# Mutating a minibinder against a Marinoscillum DUF4136 protein

The target is a DUF4136 domain-containing protein from Marinoscillum: MSNRISSPDKSSLFLLLFSFLFSCHPKVVDFVNTKSNFNAFDSYLVVNFKANQTDISEEGRKILSEIEQNIHLEMNRRAYRPINTNPDLVVRYELISNQAIKTQQNNYGYSPYSTFPSQSYITVKAVLESALLIEITDVKTKKLVWQASVDMDKYTKKSKQEEIIKDAVTNLFDTYLYRANSNTPDESLISAK

The starting design is a minibinder of 63 residues: MVELLSPNRVRIYFKDPDGDYFHMRITKEFFEDLGGDFFKENLGFSEKENEETVAKVRELLKL

A model of the two together, with the target as the first chain:
Amino acid sequence: MSNRISSPDKSSLFLLLFSFLFSCHPKVVDFVNTKSNFNAFDSYLVVNFKANQTDISEEGRKILSEIEQNIHLEMNRRAYRPINTNPDLVVRYELISNQAIKTQQNNYGYSPYSTFPSQSYITVKAVLESALLIEITDVKTKKLVWQASVDMDKYTKKSKQEEIIKDAVTNLFDTYLYRANSNTPDESLISAK
Amino acid sequence: MVELLSPNRVRIYFKDPDGDYFHMRITKEFFEDLGGDFFKENLGFSEKENEETVAKVRELLKL
């Protein structure tokens, strides 16, 4: 008398996954000044020269605050330190619309850094109808270190505002691969997907 | 100088009006929205540099 448990036949067939479902390539452009002394950079100040408008809605203020929070997260990941006086870097951000580009060249600021050269107009002047721009400037030399812009029109779907803003800032900072006090780019800073 | 970085991205080396050396990186989708004079009008390229850059980017991105 023998009892046996027979193995069932098996077939393992897994249908492939659509890996390209992930990928909507946003319209991103960045500029890097390759002569920047990244080894000398440790501290930063975030600015928005248009943030002094007193008629900004509560929703508008929340959007600006979310952008700034995500900028701080990305700078902190890179070991930069926020400071209000004598920073090494100024990190400027701006939400840009096509109407604002057509009717205003620049800017206002109440910041001592608002007189830096207007390299911020290089990328968005004629192309993006709605954009988030982030720019890093070396305070000592007054020269651009990095600037990046992303098209915000692709984010009009049902996504939550917080996720839209995080994704936009993440996509921009995926082009800035420098840590504080290092001239060596670090590709591990690119967001895990 | 223009380099292909991936099927959808190029790097463009240039010297800005102040004499600093930059590279810019653009996606194919960004480039497709540019006017034909973008580099001349916005980055200080000569007419010849603009035309050569547009042609090279189109070649590398298979446009």

The site centres on the target's strand from Val28 to Asn33, flanked by loop residues Lys27, Thr34 and Lys35. Ile122, Lys125, Val127, Lys143, Leu144 and Thr175 complete a target surface that mixes nonpolar and charged side chains.

All structures here are computer-generated, and their binding effects are predicted rather than measured. Each mutant is made from, and compared with, the best design so far, called the reference. The first reference is the starting design, which cannot be placed reliably on the target. Mutations always refer to the binder.

## Asp20→Glu, Phe22→Tyr and Phe38→Tyr

With Asp20→Glu, Phe22→Tyr and Phe38→Tyr, the mutant is expected to be a weaker binder. The third strand gains a longer acid and a hydroxyl, and the second helix gains another hydroxyl. Neither design has a dependable position on the target, so contacts cannot explain the loss. The starting design remains the reference.

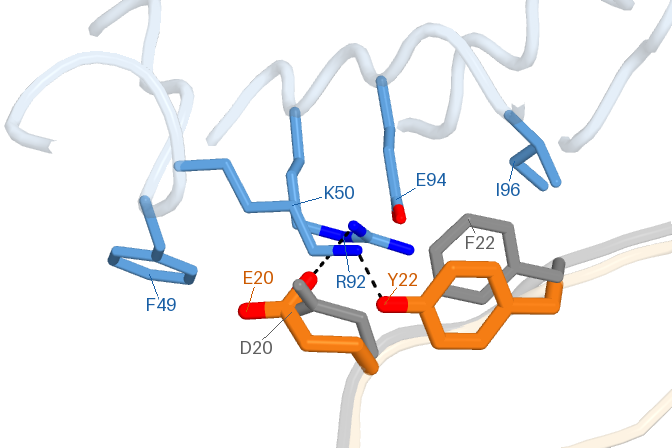
Phe22→Tyr and Asp20→Glu near target Phe49, Lys50 and Arg92, with the old binder laid onto the new pose (old side chains gray, new ones orange, target residues blue). Only one of the repeated predictions is pictured each time, with dashes for its possible hydrogen bonds; some don't hold up in repeat predictions, and the text doesn't count them.

## Phe22→Trp, Glu29→Leu and Leu34→Asp

Combining Phe22→Trp, Glu29→Leu and Leu34→Asp leaves expected binding about the same. A larger ring on the third strand, a charge removed from the first helix and a charge added to a loop still yield no well-defined complex. None is kept.

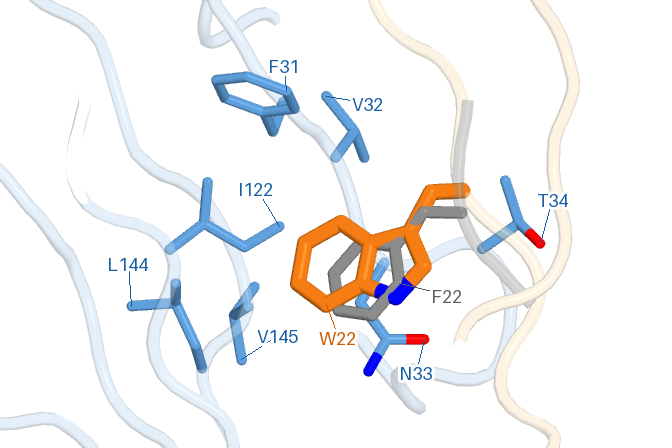
Phe22→Trp beside target Phe31, Val32, Asn33, Ile122 and Leu144.

## Asn42→Trp

Asn42→Trp is expected to give a weaker binder and is dropped. It exchanges a small amide on the second helix for a bulky indole, but the binder's placement stays too uncertain to suggest a cause.

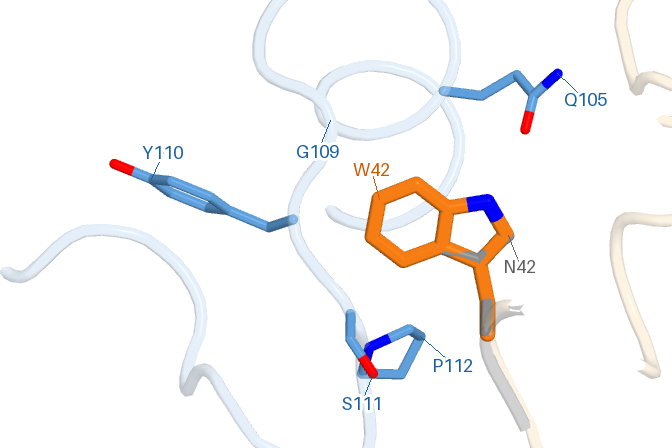
Asn42→Trp near target Gln105, Tyr110 and Pro112, with the old binder laid onto the new pose.

## His23→Ile, Thr27→Pro and Phe38→Tyr

The mutant carrying His23→Ile, Thr27→Pro and Phe38→Tyr is expected to be a far stronger binder. A defined interface appears, with the binder's third strand running along the target's strand. Ile23 hydrogen-bonds backbone to backbone with target Val32 and rests against target Thr34. Pro27 meets target Lys27, while Tyr38 only grazes target Phe31.

Isoleucine is β-branched and suits an extended strand, and proline may fix the backbone where the strand ends. Both could help the strands pair, although no single mutation can be credited. All three pass into the new reference.

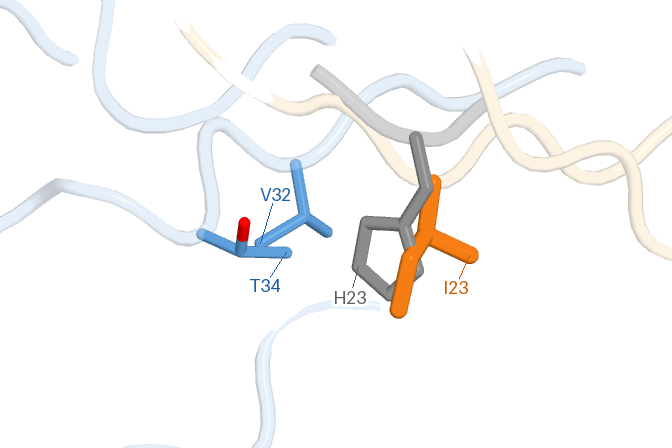
His23→Ile with target Val32 and Thr34.

## Phe22→Tyr

On its own, Phe22→Tyr is expected to make a much weaker binder. In the reference, Phe22 nestles against target Val32, Asn33 and Leu144; with tyrosine, the complex is no longer well defined. The only addition is a hydroxyl, which may lack room or a hydrogen-bond partner in this largely nonpolar spot. Phenylalanine stays.

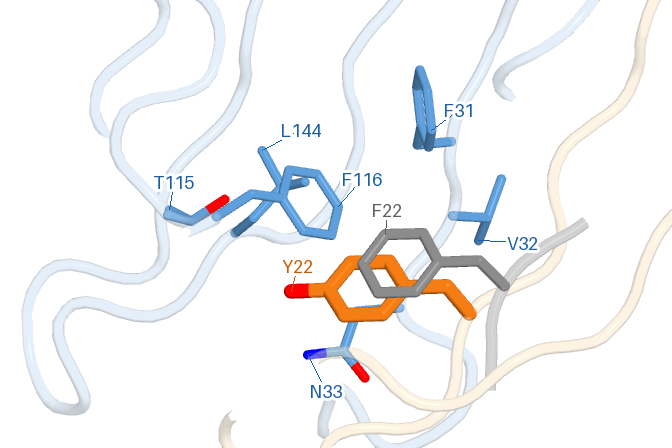
Phe22→Tyr among target Phe31, Val32, Asn33 and Leu144.

## Asp18→Lys, Asp20→Glu and Phe30→Tyr

Together, Asp18→Lys, Asp20→Glu and Phe30→Tyr are expected to weaken binding greatly. In the reference, loop residue Asp18 brushes target Lys143. Asp20 forms a salt bridge with that lysine, hydrogen-bonds to target Asn33 and touches target Lys35. Phe30, on the first helix, lies against target Lys27, Val29 and Val127.

The mutant has no reliable placement and is discarded. Repulsion between lysines, an overlong acid or a hydroxyl beside valines could each contribute.

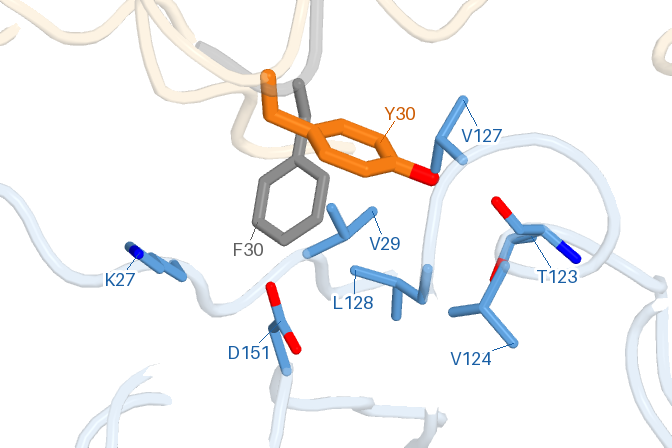
Phe30→Tyr near target Lys27, Val29 and Val127, with the mutant laid onto the reference pose.

## Ile23→Asn, Pro27→Met and Leu34→Ile

With Ile23→Asn, Pro27→Met and Leu34→Ile, a far weaker binder is expected. The arrangement that held Ile23 against target Val32 and Thr34, and Pro27 against target Lys27, becomes uncertain. Asparagine favors strands less than isoleucine, and methionine lacks proline's rigidity. These seem likelier causes than the change at Leu34, which has no persistent target contact in this reference. None is retained.

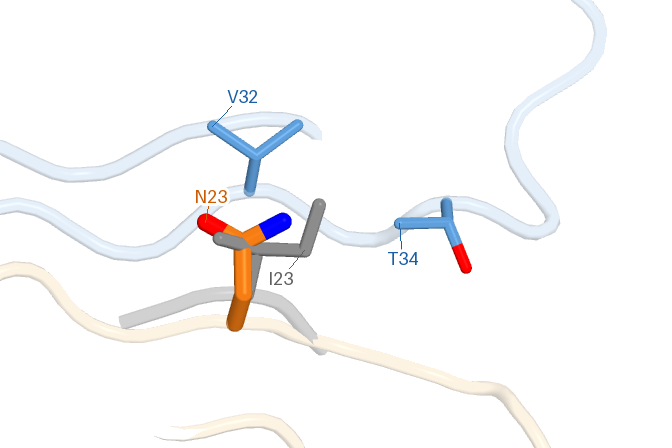
Ile23→Asn beside target Val32 and Thr34, with the mutant superimposed on the reference pose.

## Pro27→Leu

Pro27→Leu alone is expected to produce a much weaker binder. Leucine could in principle offer target Lys27 a nonpolar surface as proline does, yet the mutant finds no dependable position. This suggests that the compact ring or its restraint on the backbone matters more than hydrophobicity. Proline is kept.

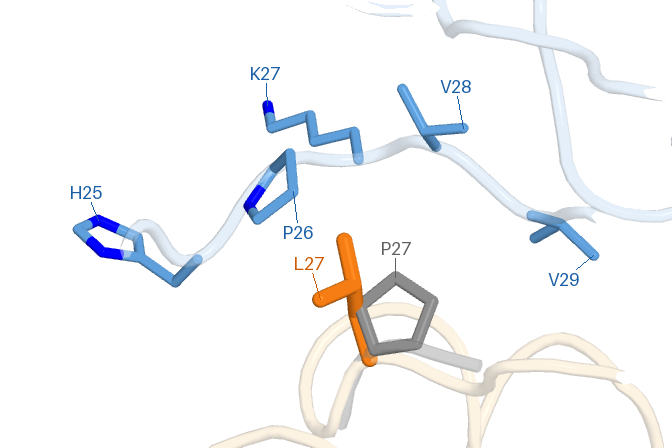
Pro27→Leu beside target His25 to Val29, with the mutant laid onto the reference pose.

## Leu5→Ile, Asp20→Leu and Tyr38→His

The mutant with Leu5→Ile, Asp20→Leu and Tyr38→His is expected to bind far more weakly. In the reference, Leu5 on the first strand makes no lasting target contact, and Tyr38 only skims target Phe31. Leucine at position 20 can neither hydrogen-bond to target Asn33 through its side chain nor balance the charge of target Lys143. That is a plausible, though unisolated, reason why the defined complex is lost. The reference stands.

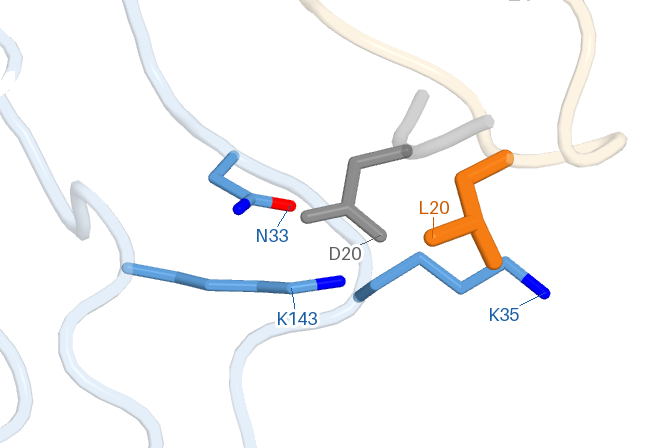
Asp20→Leu with target Asn33, Lys35 and Lys143, the mutant being overlaid on the reference pose.

## Tyr21→Asp

Tyr21→Asp is expected to yield a stronger binder. At this third-strand position, both residues hydrogen-bond through their backbone to target Thr34 and lie against target Lys35. The binder shifts, but these unchanged contacts do not explain the gain. A negative charge may simply suit the neighboring lysine better than an aromatic ring does. Asp21 joins the reference.

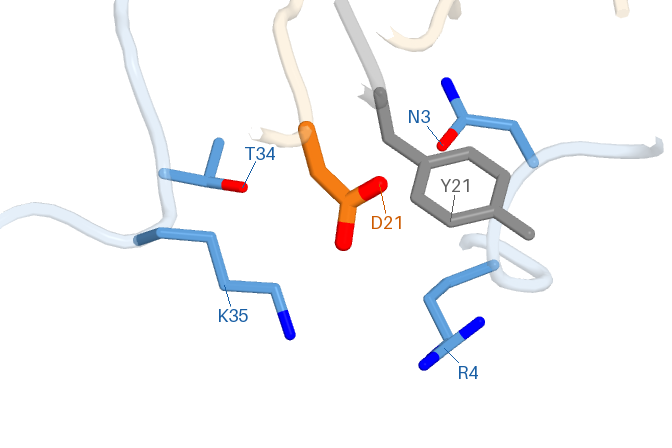
Tyr21→Asp with target Asn3, Arg4, Thr34 and Lys35.

## Phe30→Val

After Phe30→Val, the design is expected to be a far stronger binder. In the current reference, Phe30 contacts target Val29 and Val124. With valine, the binder shifts again, and position 30 meets target Lys27, Val29 and Val127.

Phenylalanine reached those same partners in an earlier reference, so their identity alone cannot account for the gain. The smaller side chain probably lets the first helix settle more comfortably while keeping the contact nonpolar. This mutant becomes the reference.

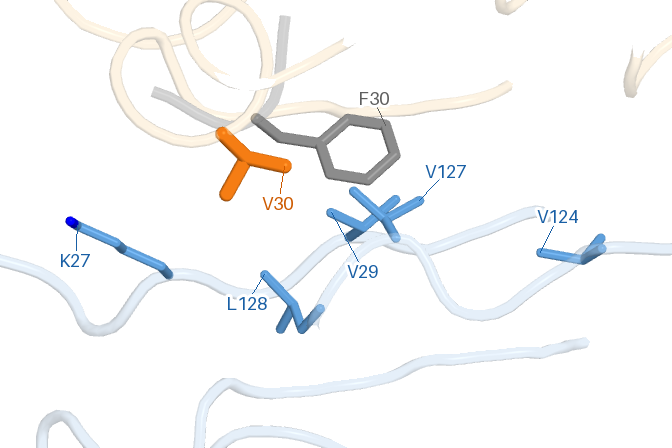
Phe30→Val among target Lys27, Val29, Val124 and Val127.

## Asp18→Trp

The Asp18→Trp mutant is expected to bind about as well as the reference. Asp18 now has no consistent target partner, whereas tryptophan reaches target Gln119 and Tyr121. Binder Pro27 also picks up target Val29. The added contact brings no clear benefit, perhaps because it is peripheral, and the mutation is not kept.

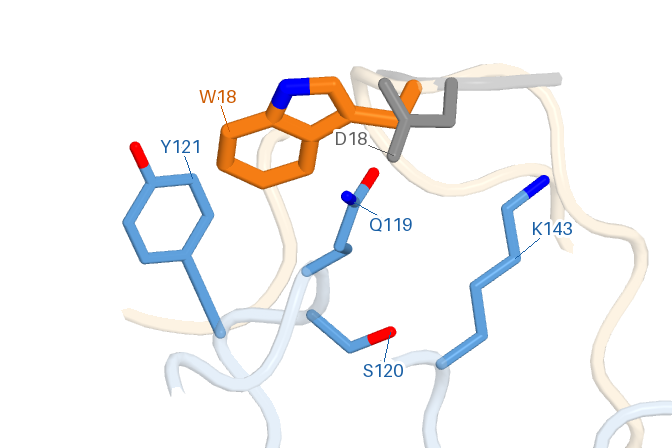
Asp18→Trp near target Gln119, Tyr121 and Lys143.

## Pro17→Leu

For Pro17→Leu, expected binding is essentially unchanged. Neither residue engages the target steadily from this loop, which probably explains why this proline is more replaceable than binder Pro27. The reference retains Pro17.

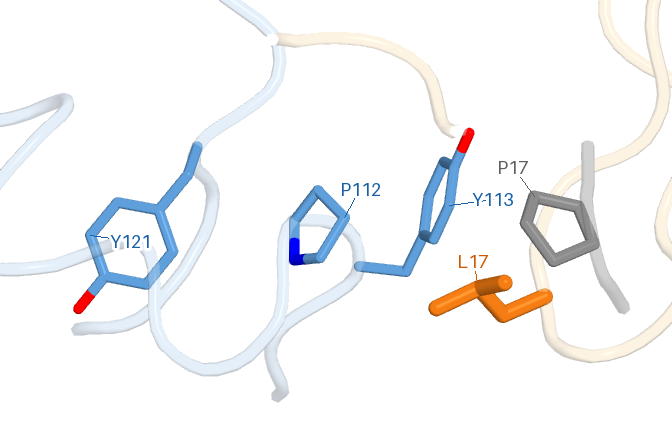
Pro17→Leu with target Pro112, Tyr113 and Tyr121.

## Asp20→Tyr, Arg25→Lys and Tyr38→Arg

Asp20→Tyr, Arg25→Lys and Tyr38→Arg together give what is expected to be a much weaker binder. In the reference, Arg25 on the third strand pairs its backbone with target Asp30, forms a salt bridge with the same residue and hydrogen-bonds to the backbone of target Thr175. Lysine keeps the charge but lacks arginine's reach and branched hydrogen-bonding tip.

The mutant also gives up the acid facing target Lys143 and puts a charge near target Phe31. Any of these changes might explain its uncertain placement, and none is carried forward.

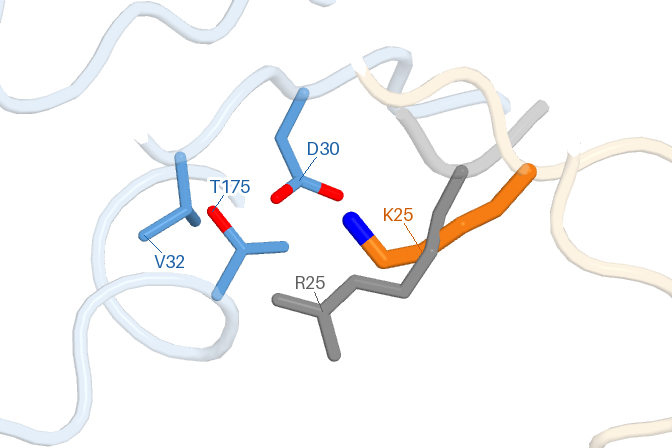
Arg25→Lys near target Asp30, Val32 and Thr175, with the mutant laid onto the reference pose.

## Ile26→Leu

With Ile26→Leu, a binder of similar strength is expected. Either isomer makes only glancing contact with target Val29 from the third strand. The binder shifts and its Pro27 gains contact with that valine, to no evident advantage. Ile26 stays.

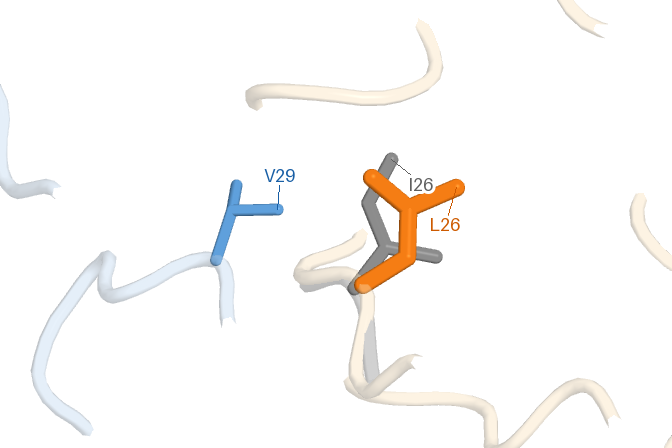
Ile26→Leu beside target Val29.

## Phe14→Lys, Asp20→Glu and Arg25→Lys

The combination of Phe14→Lys, Asp20→Glu and Arg25→Lys is expected to make a far weaker binder. Phe14, on the second strand, rests against target Phe31, and lysine replaces its ring with a charged chain. The other mutations preserve charge but alter the geometry offered to target Asn33, Lys143 and Asp30. The mutant cannot be placed with confidence, the causes cannot be separated, and the reference is unchanged.

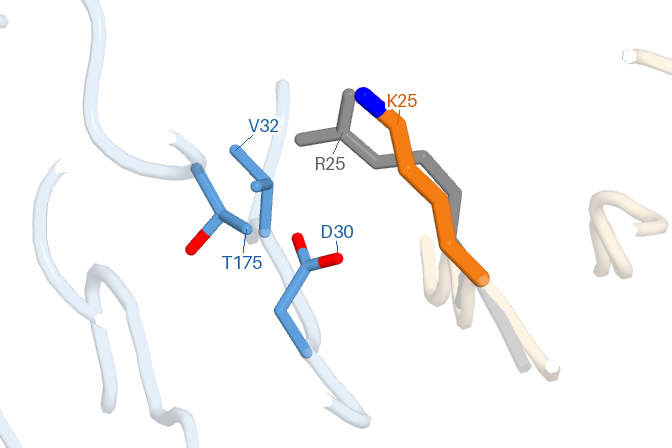
Arg25→Lys with target Asp30, Val32 and Thr175, this mutant being superimposed on the reference pose.

## What the target wants from a binder

The best design overall carries Tyr21→Asp, His23→Ile, Thr27→Pro, Phe30→Val and Phe38→Tyr, and is expected to be a far stronger binder than the start.

Its sequence is: MVELLSPNRVRIYFKDPDGDDFIMRIPKEVFEDLGGDYFKENLGFSEKENEETVAKVRELLKL

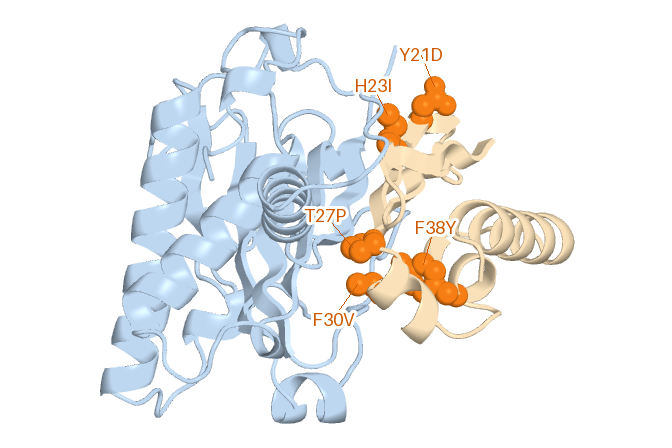
The final complex, with the target pale blue, the binder pale orange and the side chains that differ from the start as orange spheres.

The predictions favor a binder that pairs a strand with the target's own, joining the backbones of binder Asp21, Ile23 and Arg25 to target Thr34, Val32 and Asp30. A strand-forming residue at position 23 and proline at 27 appear to support this arrangement. Complementary charges line it: in the final model, binder Asp20, Asp21 and Arg25 form salt bridges with target Lys143, Lys35 and Asp30, respectively. Of these charged residues, only Asp21 is tested in isolation.

Nonpolar contacts complete the interface. The favored side chains are phenylalanine at binder position 22, against target Val32, Ile122 and Leu144, and a compact valine at 30, against target Val29 and Val127. Binder Phe14, Met24 and Leu43 gather around target Phe31.

The predictions argue against tyrosine at binder position 22, leucine at 27 and an aromatic ring at 30. Replacing Asp20 or Arg25 also looks risky, even with charge preserved, although that evidence comes only from combined mutations. Positions 17, 18 and 26 tolerate the substitutions tried but gain nothing clear from them.